Reading a nanobody interface, substitution by substitution

The target is an FeS cluster biogenesis domain-containing protein from Paenibacillaceae: MSGTKTRLLIKLVIGRALLDTAESGHRFELEEAGRGWTITVYGMSAADAAFIGDNIGQLNFFHFVTALDESAAIQKYWLYDLDEPLFRYDRATGTAVFELDSKVAYTNERV

The starting binder is a nanobody: QVQLQESGGGLVQPGGSLRLSCAASGFTLSEYVMYWVRQAPEKGLEWVSTISRSGGSTNYKDSVKGRFTVSRDNAKNTLYLQMNSLKPEDAAQYYCARRSGHFMQGLYRGQGTQVTVSS

Co-folded model of the target and the binder:
């Protein structure tokens, strides 16, 4: 009964979700690396990567960690760059990489 | 508290120009990436432009590239949008905005200023 489930949500600042791993099933990794935080998403389509690139100036990132115990407690993290995230996409592998400099834990009561 | 107040909207003919201003208070503008967004009556909120904290980097929605210029004067806590070659599809309520960390509501914005484009 221990462990966690994780979810990555990439949205436009205007609210439209571009990627939600709870719905799409994409595998992702989040690690502290480089200029702060690196998010790697596997299996991204070229169309999705192109749309993300066109909207690089308005991305917003959320990471949710849910406990797999009776509490089902959810830790919520906001990830962003103080200016603009770095974004790379490898067309051959479908691997998308975002580099961000900021990560903040929050609750819905603190916005 | 965070407040944003847009001004400079009005009625203009196709091909005309307007300059929008955004006065910020309750936060230090230079610490934030800023946005212009707009909303037409029958449409949802639409991203227009993003400007980096220093103003050194800008991004635009493709349909406004080359016609709109975002700028900022951090000493005056003010954001601007110069709109040239205006088209009927640019008619909307225009808002300046600051990012919020709330996943449901990603922006703080003001009351907006109306841009109307008609002959």
């Amino acid at each position: 009964m221990s462990g966690t489930k994780t979810r990555l949500l990439i949205k436009l600042v205007i609210g439209r979700a571009l990627l939600d791993t709870a719905e799409s099933g994409h595998r992702f990794e989040l690690e502290e690396a480089g200029r702060g935080w690196t998010i790697t998403v596997y299996g991204m389509s070229a169309a999705d990567a192109a749309f993300i690139g066109d909207n690089i100036g308005q991305l917003n990132f959320f990471h949710f960690v849910t406990a797999l115990d009776e509490s089902a407690a959810i830790q919520k993290y906001w990830l962003y760059d103080l200016d603009e995230p770095l974004f790379r996409y490898d067309r051959a592998t479908g691997t998308a990489v975002f580099e961000l400099d900021s990560k903040v834990a929050y609750t819905n009561e603190r916005v | 508290q965070v407040q944003l107040q847009e001004s400079g909207g009005g009625l203009v003919q196709p091909g005309g120009s307007l300059r929008l201003s955004c006065a910020a208070s309750g936060f230090t503008l230079s610490e934030y990436v800023m946005y212009w967004v707009r909303q037409a009556p029958e449409k949802g909120l639409e991203w227009v432009s993003t400007i980096s904290r220093s103003g050194g980097s800008t991004n635009y929605k493709d349909s406004v590239k080359g016609r709109f210029t975002v700028s900022r004067d951090n000493a005056k806590n003010t954001l601007y949008l110069q709109m040239n070659s205006l088209k009927p599809e640019d008619a909307a309520q225009y808002y300046c905005a600051r990012r919020s960390g709330h996943f449901m509501q990603g922006l703080y914005r003001g009351q907006g200023t109306q841009v109307t484009v008609s002959s």

The site combines hydrophobic and aromatic target residues, including V13, I14, F62, W78 and Y80, with an acidic loop carrying D81, D83 and E84. The binder's CDR2 loop meets the acidic loop, while its CDR3 lies against the hydrophobic group. Numbering runs sequentially along each chain and follows no antibody scheme.

Each candidate is compared with the parent sequence, the best design up to that point, and all substitutions are in the binder. Every structure and verdict here comes from a computer model, with nothing measured at the bench.

What does S to L at position 52 do? In CDR2, this serine only grazes target D83.

Prediction: The candidate ranks better and becomes the parent sequence. Leucine packs against D83, and binder R99 gains a hydrogen bond to target N60. The larger side chain probably fills space that serine leaves open.

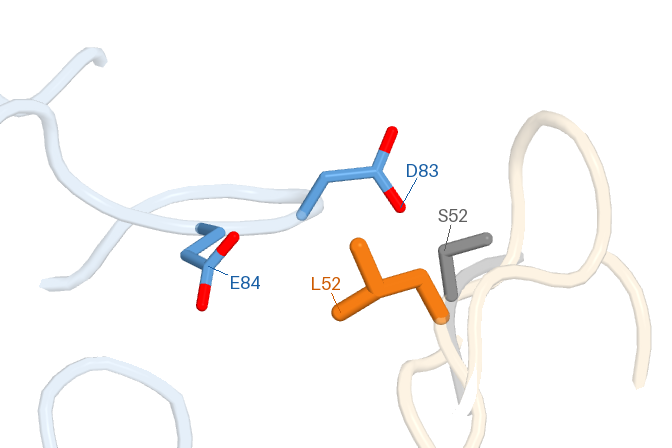
S to L at position 52, with the old side chain in gray, the new one in orange, and target D83 and E84 in blue. Here and below, any dashes link polar atoms that lie close in one sampled model; the description keeps to bonds found in a majority of the models.

How does H to F at position 102 fare? This CDR3 histidine has no consistent contact with the target.

Prediction: It ranks worse, so histidine stays. Phenylalanine finds no steady partner either, and neighboring binder F103 loses its backbone hydrogen bond to target K11. The substitution may shift the loop.

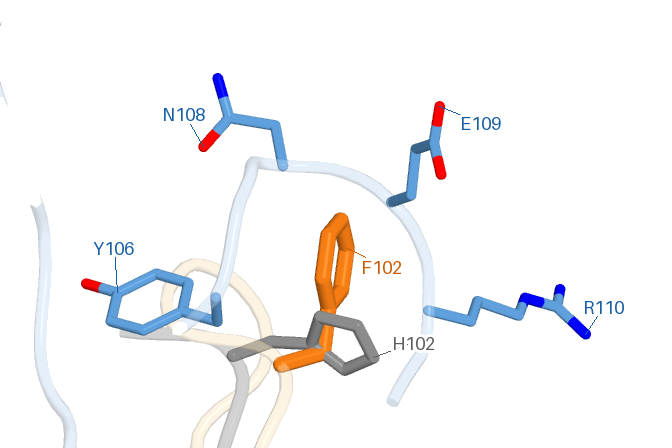
H to F at position 102, with target Y106, N108, E109 and R110.

What follows from R to Y at position 53, S to H at position 54 and L to G at position 107? In CDR2, R53 lies against target L82 and D83, making a salt bridge and a backbone hydrogen bond to the latter, while S54 has no steady contact. In CDR3, L107 rests on target V13 and I14.

Prediction: The candidate ranks far worse and is dropped. The model cannot place it reliably on the target. Losing a charge pair and a hydrophobic contact could explain this, though their shares cannot be separated.

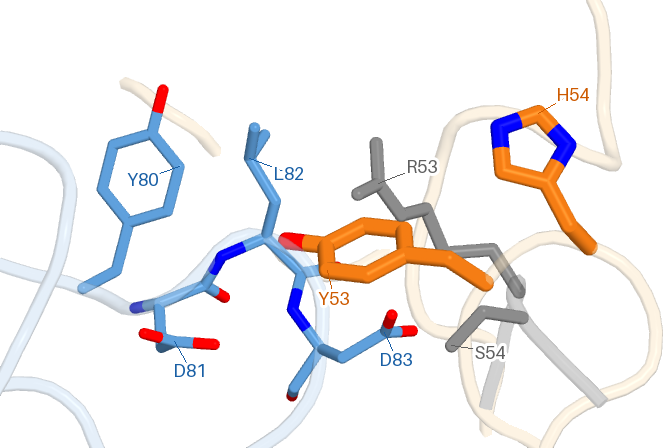
R to Y at position 53 and S to H at position 54, overlaid on the parent's pose beside target Y80, D81, L82 and D83.

What about H to Q at position 102, which replaces the histidine that lacks a steady partner with another polar residue?

Prediction: Glutamine ranks worse and is not kept. It makes no lasting contact, and binder F103 loses both its bond to target K11 and its packing against target F62. Since aromatic and polar replacements both disturb this neighbor, histidine may help shape the loop.

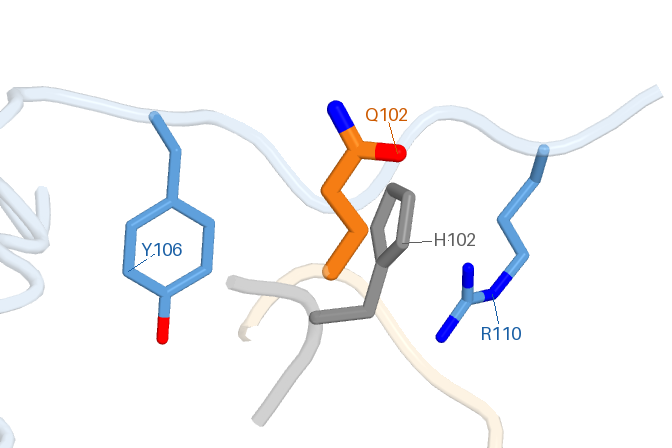
H to Q at position 102, with target Y106 and R110.

How does L to F at position 29 compare? This CDR1 leucine makes no regular contact with the target.

Prediction: It ranks better, and F29 joins L52 in the parent sequence. Phenylalanine has no steady target contact itself, but binder R98 gains a hydrogen bond to the backbone of target V111, and binder R99 and F103 pack against target V13 and L9, respectively. The effect appears indirect, perhaps through firmer packing beneath the binder's loops.

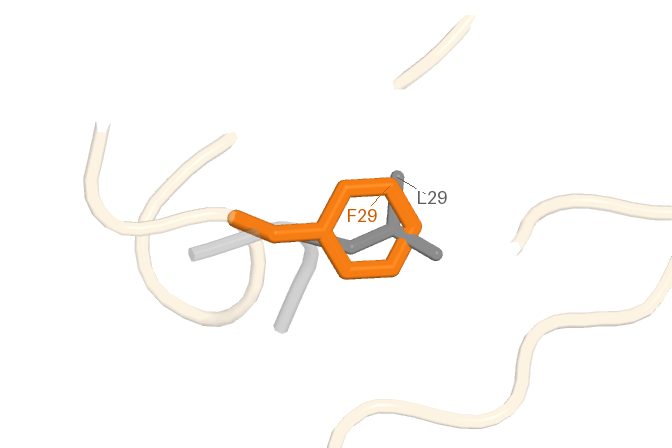
L to F at position 29, with no target residue near enough to draw.

What happens with G to I at position 106? The backbone of this CDR3 glycine hydrogen-bonds to target N60.

Prediction: The candidate ranks far worse, and glycine stays. Isoleucine touches target K11, V13, G15 and F62, but the bond to N60 disappears. So do the hydrogen bonds from binder T50 to target Q58 and from binder R98 to target V111, along with binder F103's contact with target L9. The branched side chain probably wins its contacts by displacing others.

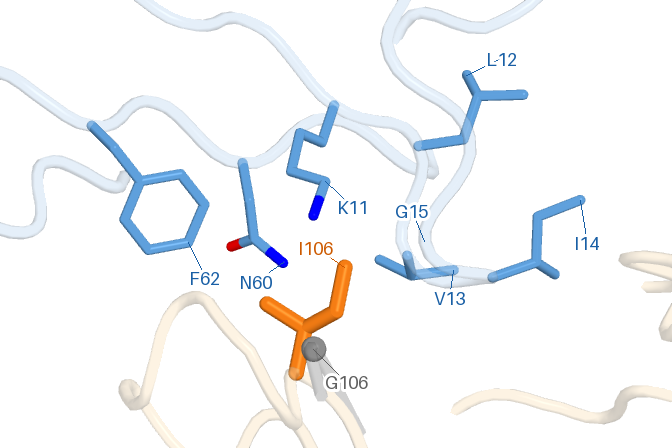
G to I at position 106, among target K11, V13, G15, N60 and F62.

What comes of Y to I at position 35, L to H at position 52 and Y to F at position 108? In CDR1, Y35 lies against target V13 and Q58 and hydrogen-bonds to the backbone of target G57. Binder L52 contacts target D83, and Y108 in CDR3 contacts target R110.

Prediction: Together they rank far worse and are set aside. No dependable complex emerges. Isoleucine lacks tyrosine's reach and hydroxyl, which may matter at position 35, but any of the three could contribute.

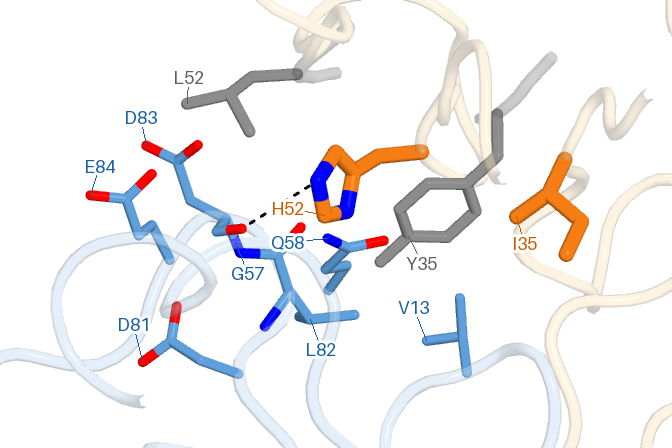
Y to I at position 35 and L to H at position 52, with target V13, G57, Q58 and D83.

What is the effect of L to F at position 107? The leucine covers target V13 and I14, and in the current parent its backbone hydrogen-bonds to target R110.

Prediction: Phenylalanine ranks far worse, with no settled placement, so leucine stays. Both are hydrophobic, which suggests that this patch selects for size and shape as well.

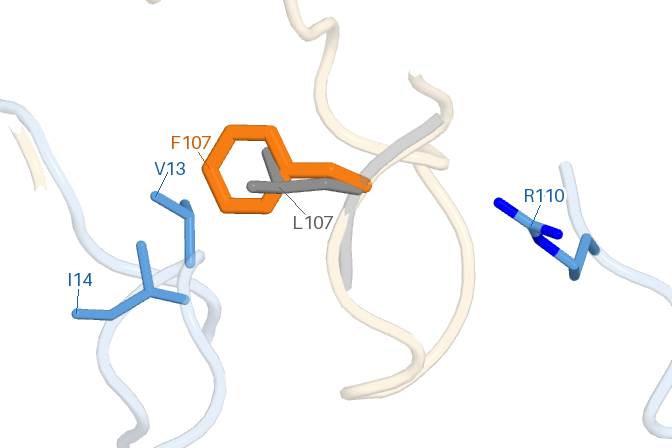
L to F at position 107, overlaid on the parent's pose beside target V13, I14 and R110.

And R to F at position 53? Besides its packing, salt bridge and backbone bond at target D83, the arginine now both touches target L82 and hydrogen-bonds to its backbone.

Prediction: This ranks far worse, and arginine is retained. The binder's position becomes uncertain, plausibly because a neutral ring supplies neither the charge nor the side-chain hydrogen bonds that suit the acidic loop.

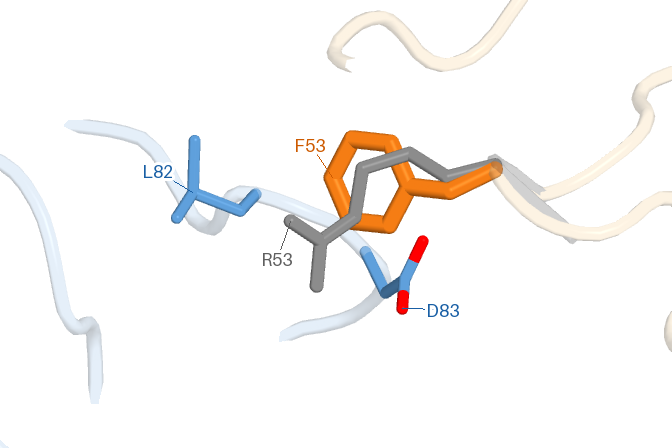
R to F at position 53, overlaid on the parent's pose beside target L82 and D83.

How do R to S at position 53, S to R at position 100 and Y to G at position 108 fare together? Binder R53 pairs with target D83. In CDR3, the S100 backbone bonds to target N60, and Y108 leans on target R110.

Prediction: They rank far worse, leaving the parent sequence unchanged. The model finds no convincing arrangement. Net charge is preserved, but an arginine in another loop probably cannot replace the salt bridge, and the CDR3 substitutions may carry their own costs.

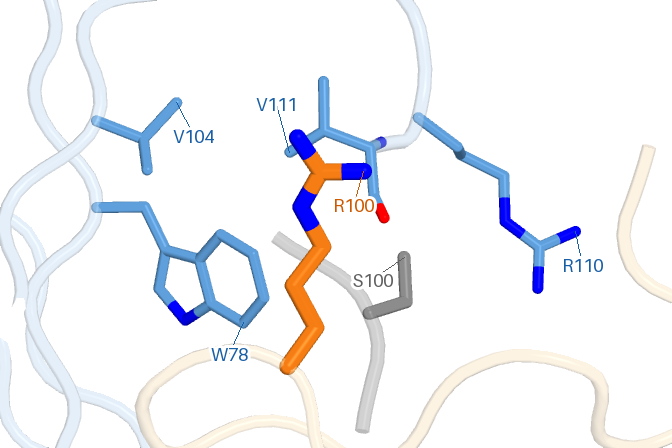
S to R at position 100, overlaid on the parent's pose beside target W78, V104, R110 and V111.

What about V to E at position 33, N to Y at position 59 and G to I at position 106? V33 in CDR1 sits against target D83, N59 in CDR2 brushes target D54, and binder G106 bonds to target N60.

Prediction: The combination ranks far worse, has no reliable pose and is discarded. Isoleucine at position 106 is already costly alone. Glutamate may add repulsion near target D83, while the tyrosine's effect is unknown.

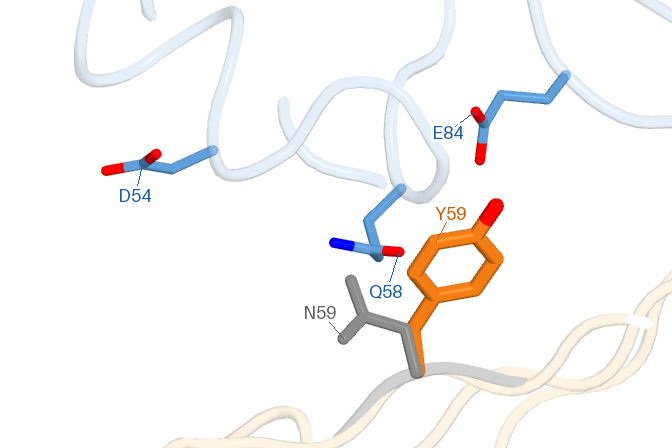
N to Y at position 59, overlaid on the parent's pose beside target D54, Q58 and E84.

What happens when CDR3 takes R to M at position 99, S to E at position 100 and F to K at position 103? Binder R99 packs against target V13, N60, W78 and Y80 and hydrogen-bonds to the target backbone at L59 and D81. Binder S100 bonds to target N60, while binder F103 touches target L9, F62 and F64 and bonds to target K11.

Prediction: The parent sequence stays, as this candidate ranks far worse and cannot be positioned with confidence. Methionine cannot make arginine's side-chain bonds, and lysine brings charge to a hydrophobic patch. Either could matter, as could the glutamate.

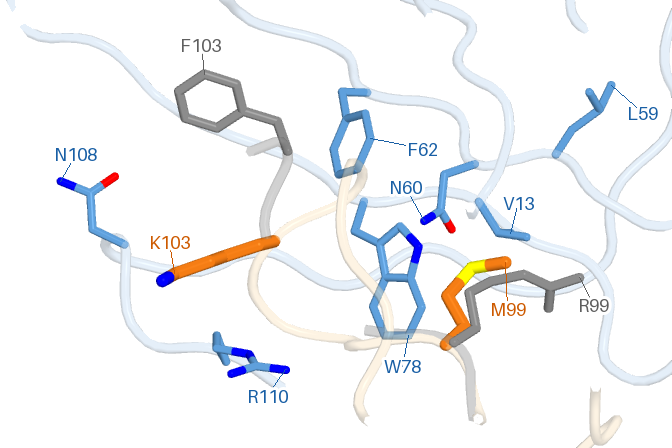
R to M at position 99 and F to K at position 103, overlaid on the parent's pose beside target V13, L59, N60, F62 and W78.

How does R to W at position 53 compare? An indole ring replaces the arginine that engages target L82 and D83.

Prediction: Tryptophan ranks far worse and is rejected, with no clear placement on the target. Even a large side chain with a hydrogen bond donor does not stand in for arginine, which points to positive charge and flexible reach as the likely needs.

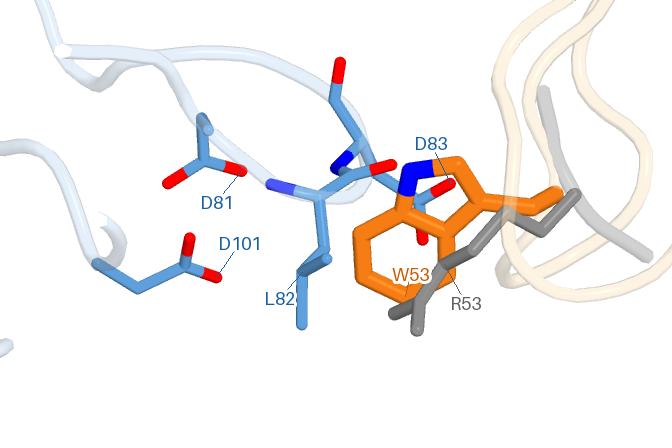
R to W at position 53, overlaid on the parent's pose beside target D81, L82, D83 and D101.

What follows from R to S at position 99, H to N at position 102 and G to W at position 106? Binder R99 lies against target W78 and Y80, and binder G106 bonds to target N60. In the current parent, H102 touches target R110 and bonds to the backbone of target N108.

Prediction: The set ranks far worse and is not carried forward. Without a trustworthy pose the cause stays open, though serine may leave a cavity while tryptophan crowds the space around position 106.

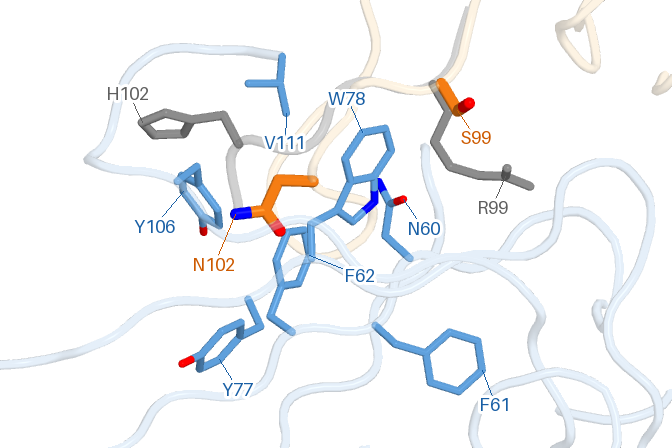
R to S at position 99 and H to N at position 102, overlaid on the parent's pose beside target N60, F62, W78 and Y106.

What do R to M at position 99, G to A at position 101 and F to G at position 103 do? Binder R99 bonds to target L59 and D81. Binder G101 skims target F62, W78, Y106 and V111, and binder F103 rests on target L9, F62 and F64.

Prediction: They rank far worse, and none is kept. The modelled complex is uncertain. Every candidate so far that replaces R99 fares badly, which suggests an anchoring role, although none changes it alone.

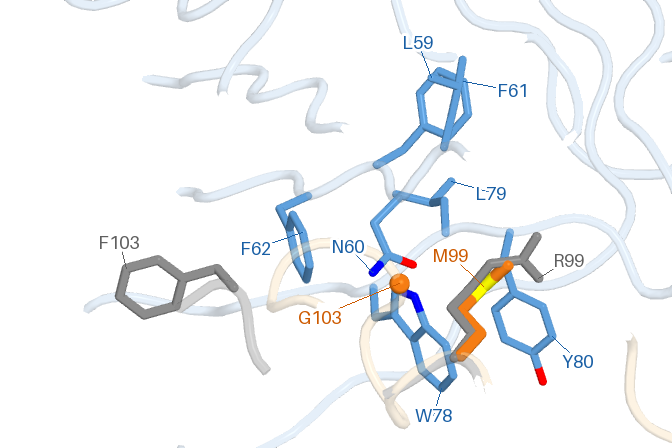
R to M at position 99 and F to G at position 103, overlaid on the parent's pose beside target L59, N60, F62, W78 and Y80.

How about V to L at position 33, R to Q at position 98 and Y to F at position 108? Binder V33 contacts target D83, R98 in CDR3 bonds to the backbone of target V111, and binder Y108 contacts target R110.

Prediction: This candidate ranks far worse and is dropped. Binder L33 still meets target D83 and binder L52 reaches target E84, but the new Q98 and F108 have no steady partners. Binder R53 loses its bond to target L82, and binder F103 leaves target L9 and F64. A looser hold near the target's C terminus may shift the wider interface.

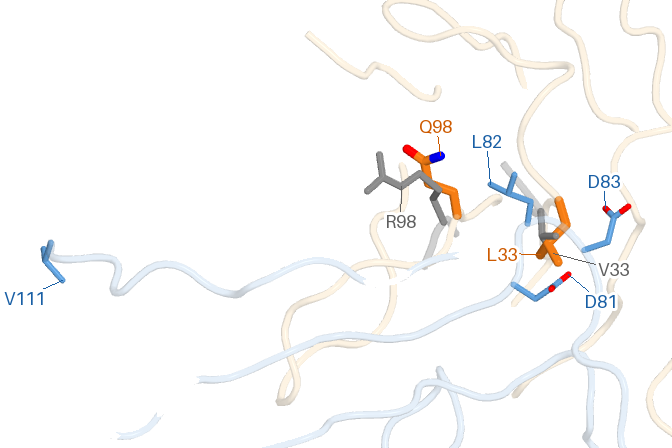
V to L at position 33 and R to Q at position 98, with target D81, L82, D83 and V111.

What comes of F to G at position 103, Q to K at position 105 and G to I at position 106? Binder F103 covers target L9, F62 and F64, Q105 in CDR3 only just reaches target R110, and binder G106 bonds to target N60.

Prediction: The result ranks far worse, with no well-defined complex, and the parent sequence stands. The isoleucine could account for this alone, though removing a ring and putting lysine near target R110 may add to it.

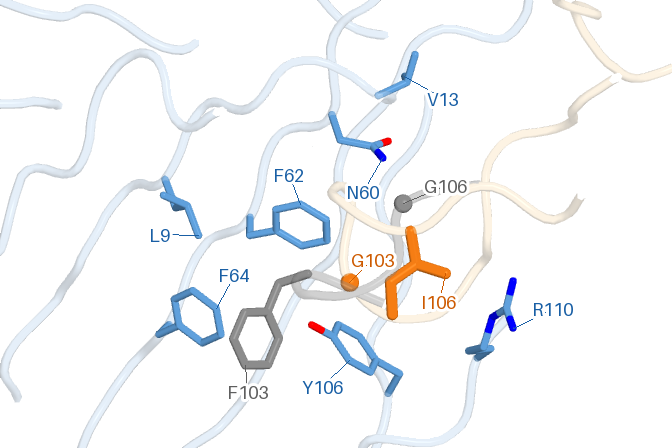
F to G at position 103 and G to I at position 106, overlaid on the parent's pose beside target L9, V13, N60, F62 and F64.

What happens with G to L at position 101, F to P at position 103 and Q to D at position 105? Binder G101 lightly touches target F62, W78, Y106 and V111. Binder F103 packs against target L9, F62 and F64 and bonds to target K11, while binder Q105 grazes target R110.

Prediction: The candidate ranks better, and all three substitutions enter the parent sequence. Binder D105 forms a salt bridge with target R110, binder P103 nestles against target F62, W78 and Y106, and binder L101 only brushes W78. Binder M104 gains contacts with target F62 and Y106, as does binder L52 with target E84. In exchange, binder R98 and S100 lose their hydrogen bonds to the target, and binder R99 stops packing against target N60. The charge pair and a stiffer, repacked loop may outweigh those losses, but no single substitution can take the credit.

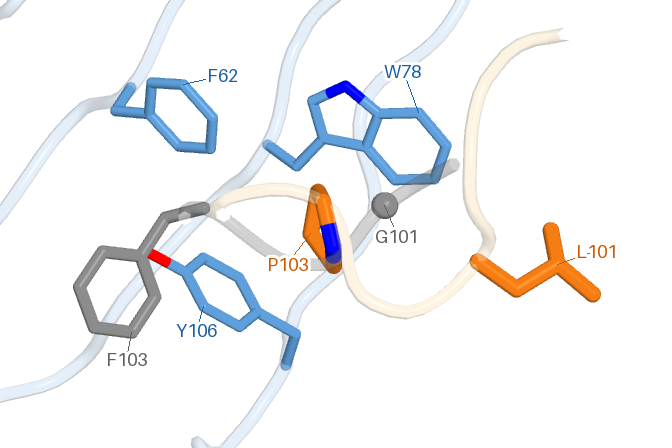
F to P at position 103 and G to L at position 101, with the old binder overlaid on the new pose beside target F62, W78 and Y106.

The best design overall carries F29, L52, L101, P103 and D105. It ranks far better than the start, and its interface is predicted with confidence.

Its sequence is: QVQLQESGGGLVQPGGSLRLSCAASGFTFSEYVMYWVRQAPEKGLEWVSTILRSGGSTNYKDSVKGRFTVSRDNAKNTLYLQMNSLKPEDAAQYYCARRSLHPMDGLYRGQGTQVTVSS

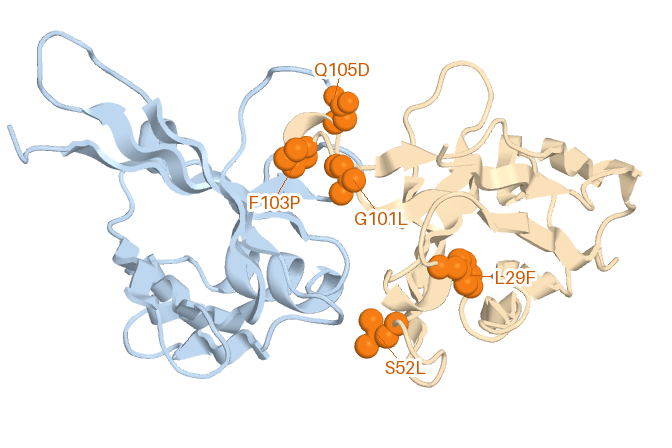
The whole final complex, with the target in pale blue, the binder in pale orange and the side chains that differ from the start as orange spheres.

At the target's acidic loop, the predictions favor arginine at binder position 53 to pair with target D83, flanked by hydrophobic V33 and L52. Binder Y35, W47 and T50 gather around target Q58, while binder L107 and the framework's L45 cover target V13 and I14, respectively. Binder R99 appears to be another anchor, with the length to lie against target W78 and Y80 and the donors to bond with target L59 and N60.

Further along CDR3, the predictions favor L101, P103 and D105 as a set, which puts binder P103 and M104 against the target's aromatic residues and a negative charge beside target R110. They also favor histidine at binder position 102 and, away from the interface, phenylalanine at position 29. They argue against aromatic replacements at positions 53 and 107 and against bulk in place of glycine at position 106. Replacing binder Y35, R98, R99 or Y108 also looks risky, although that evidence comes only from combined substitutions.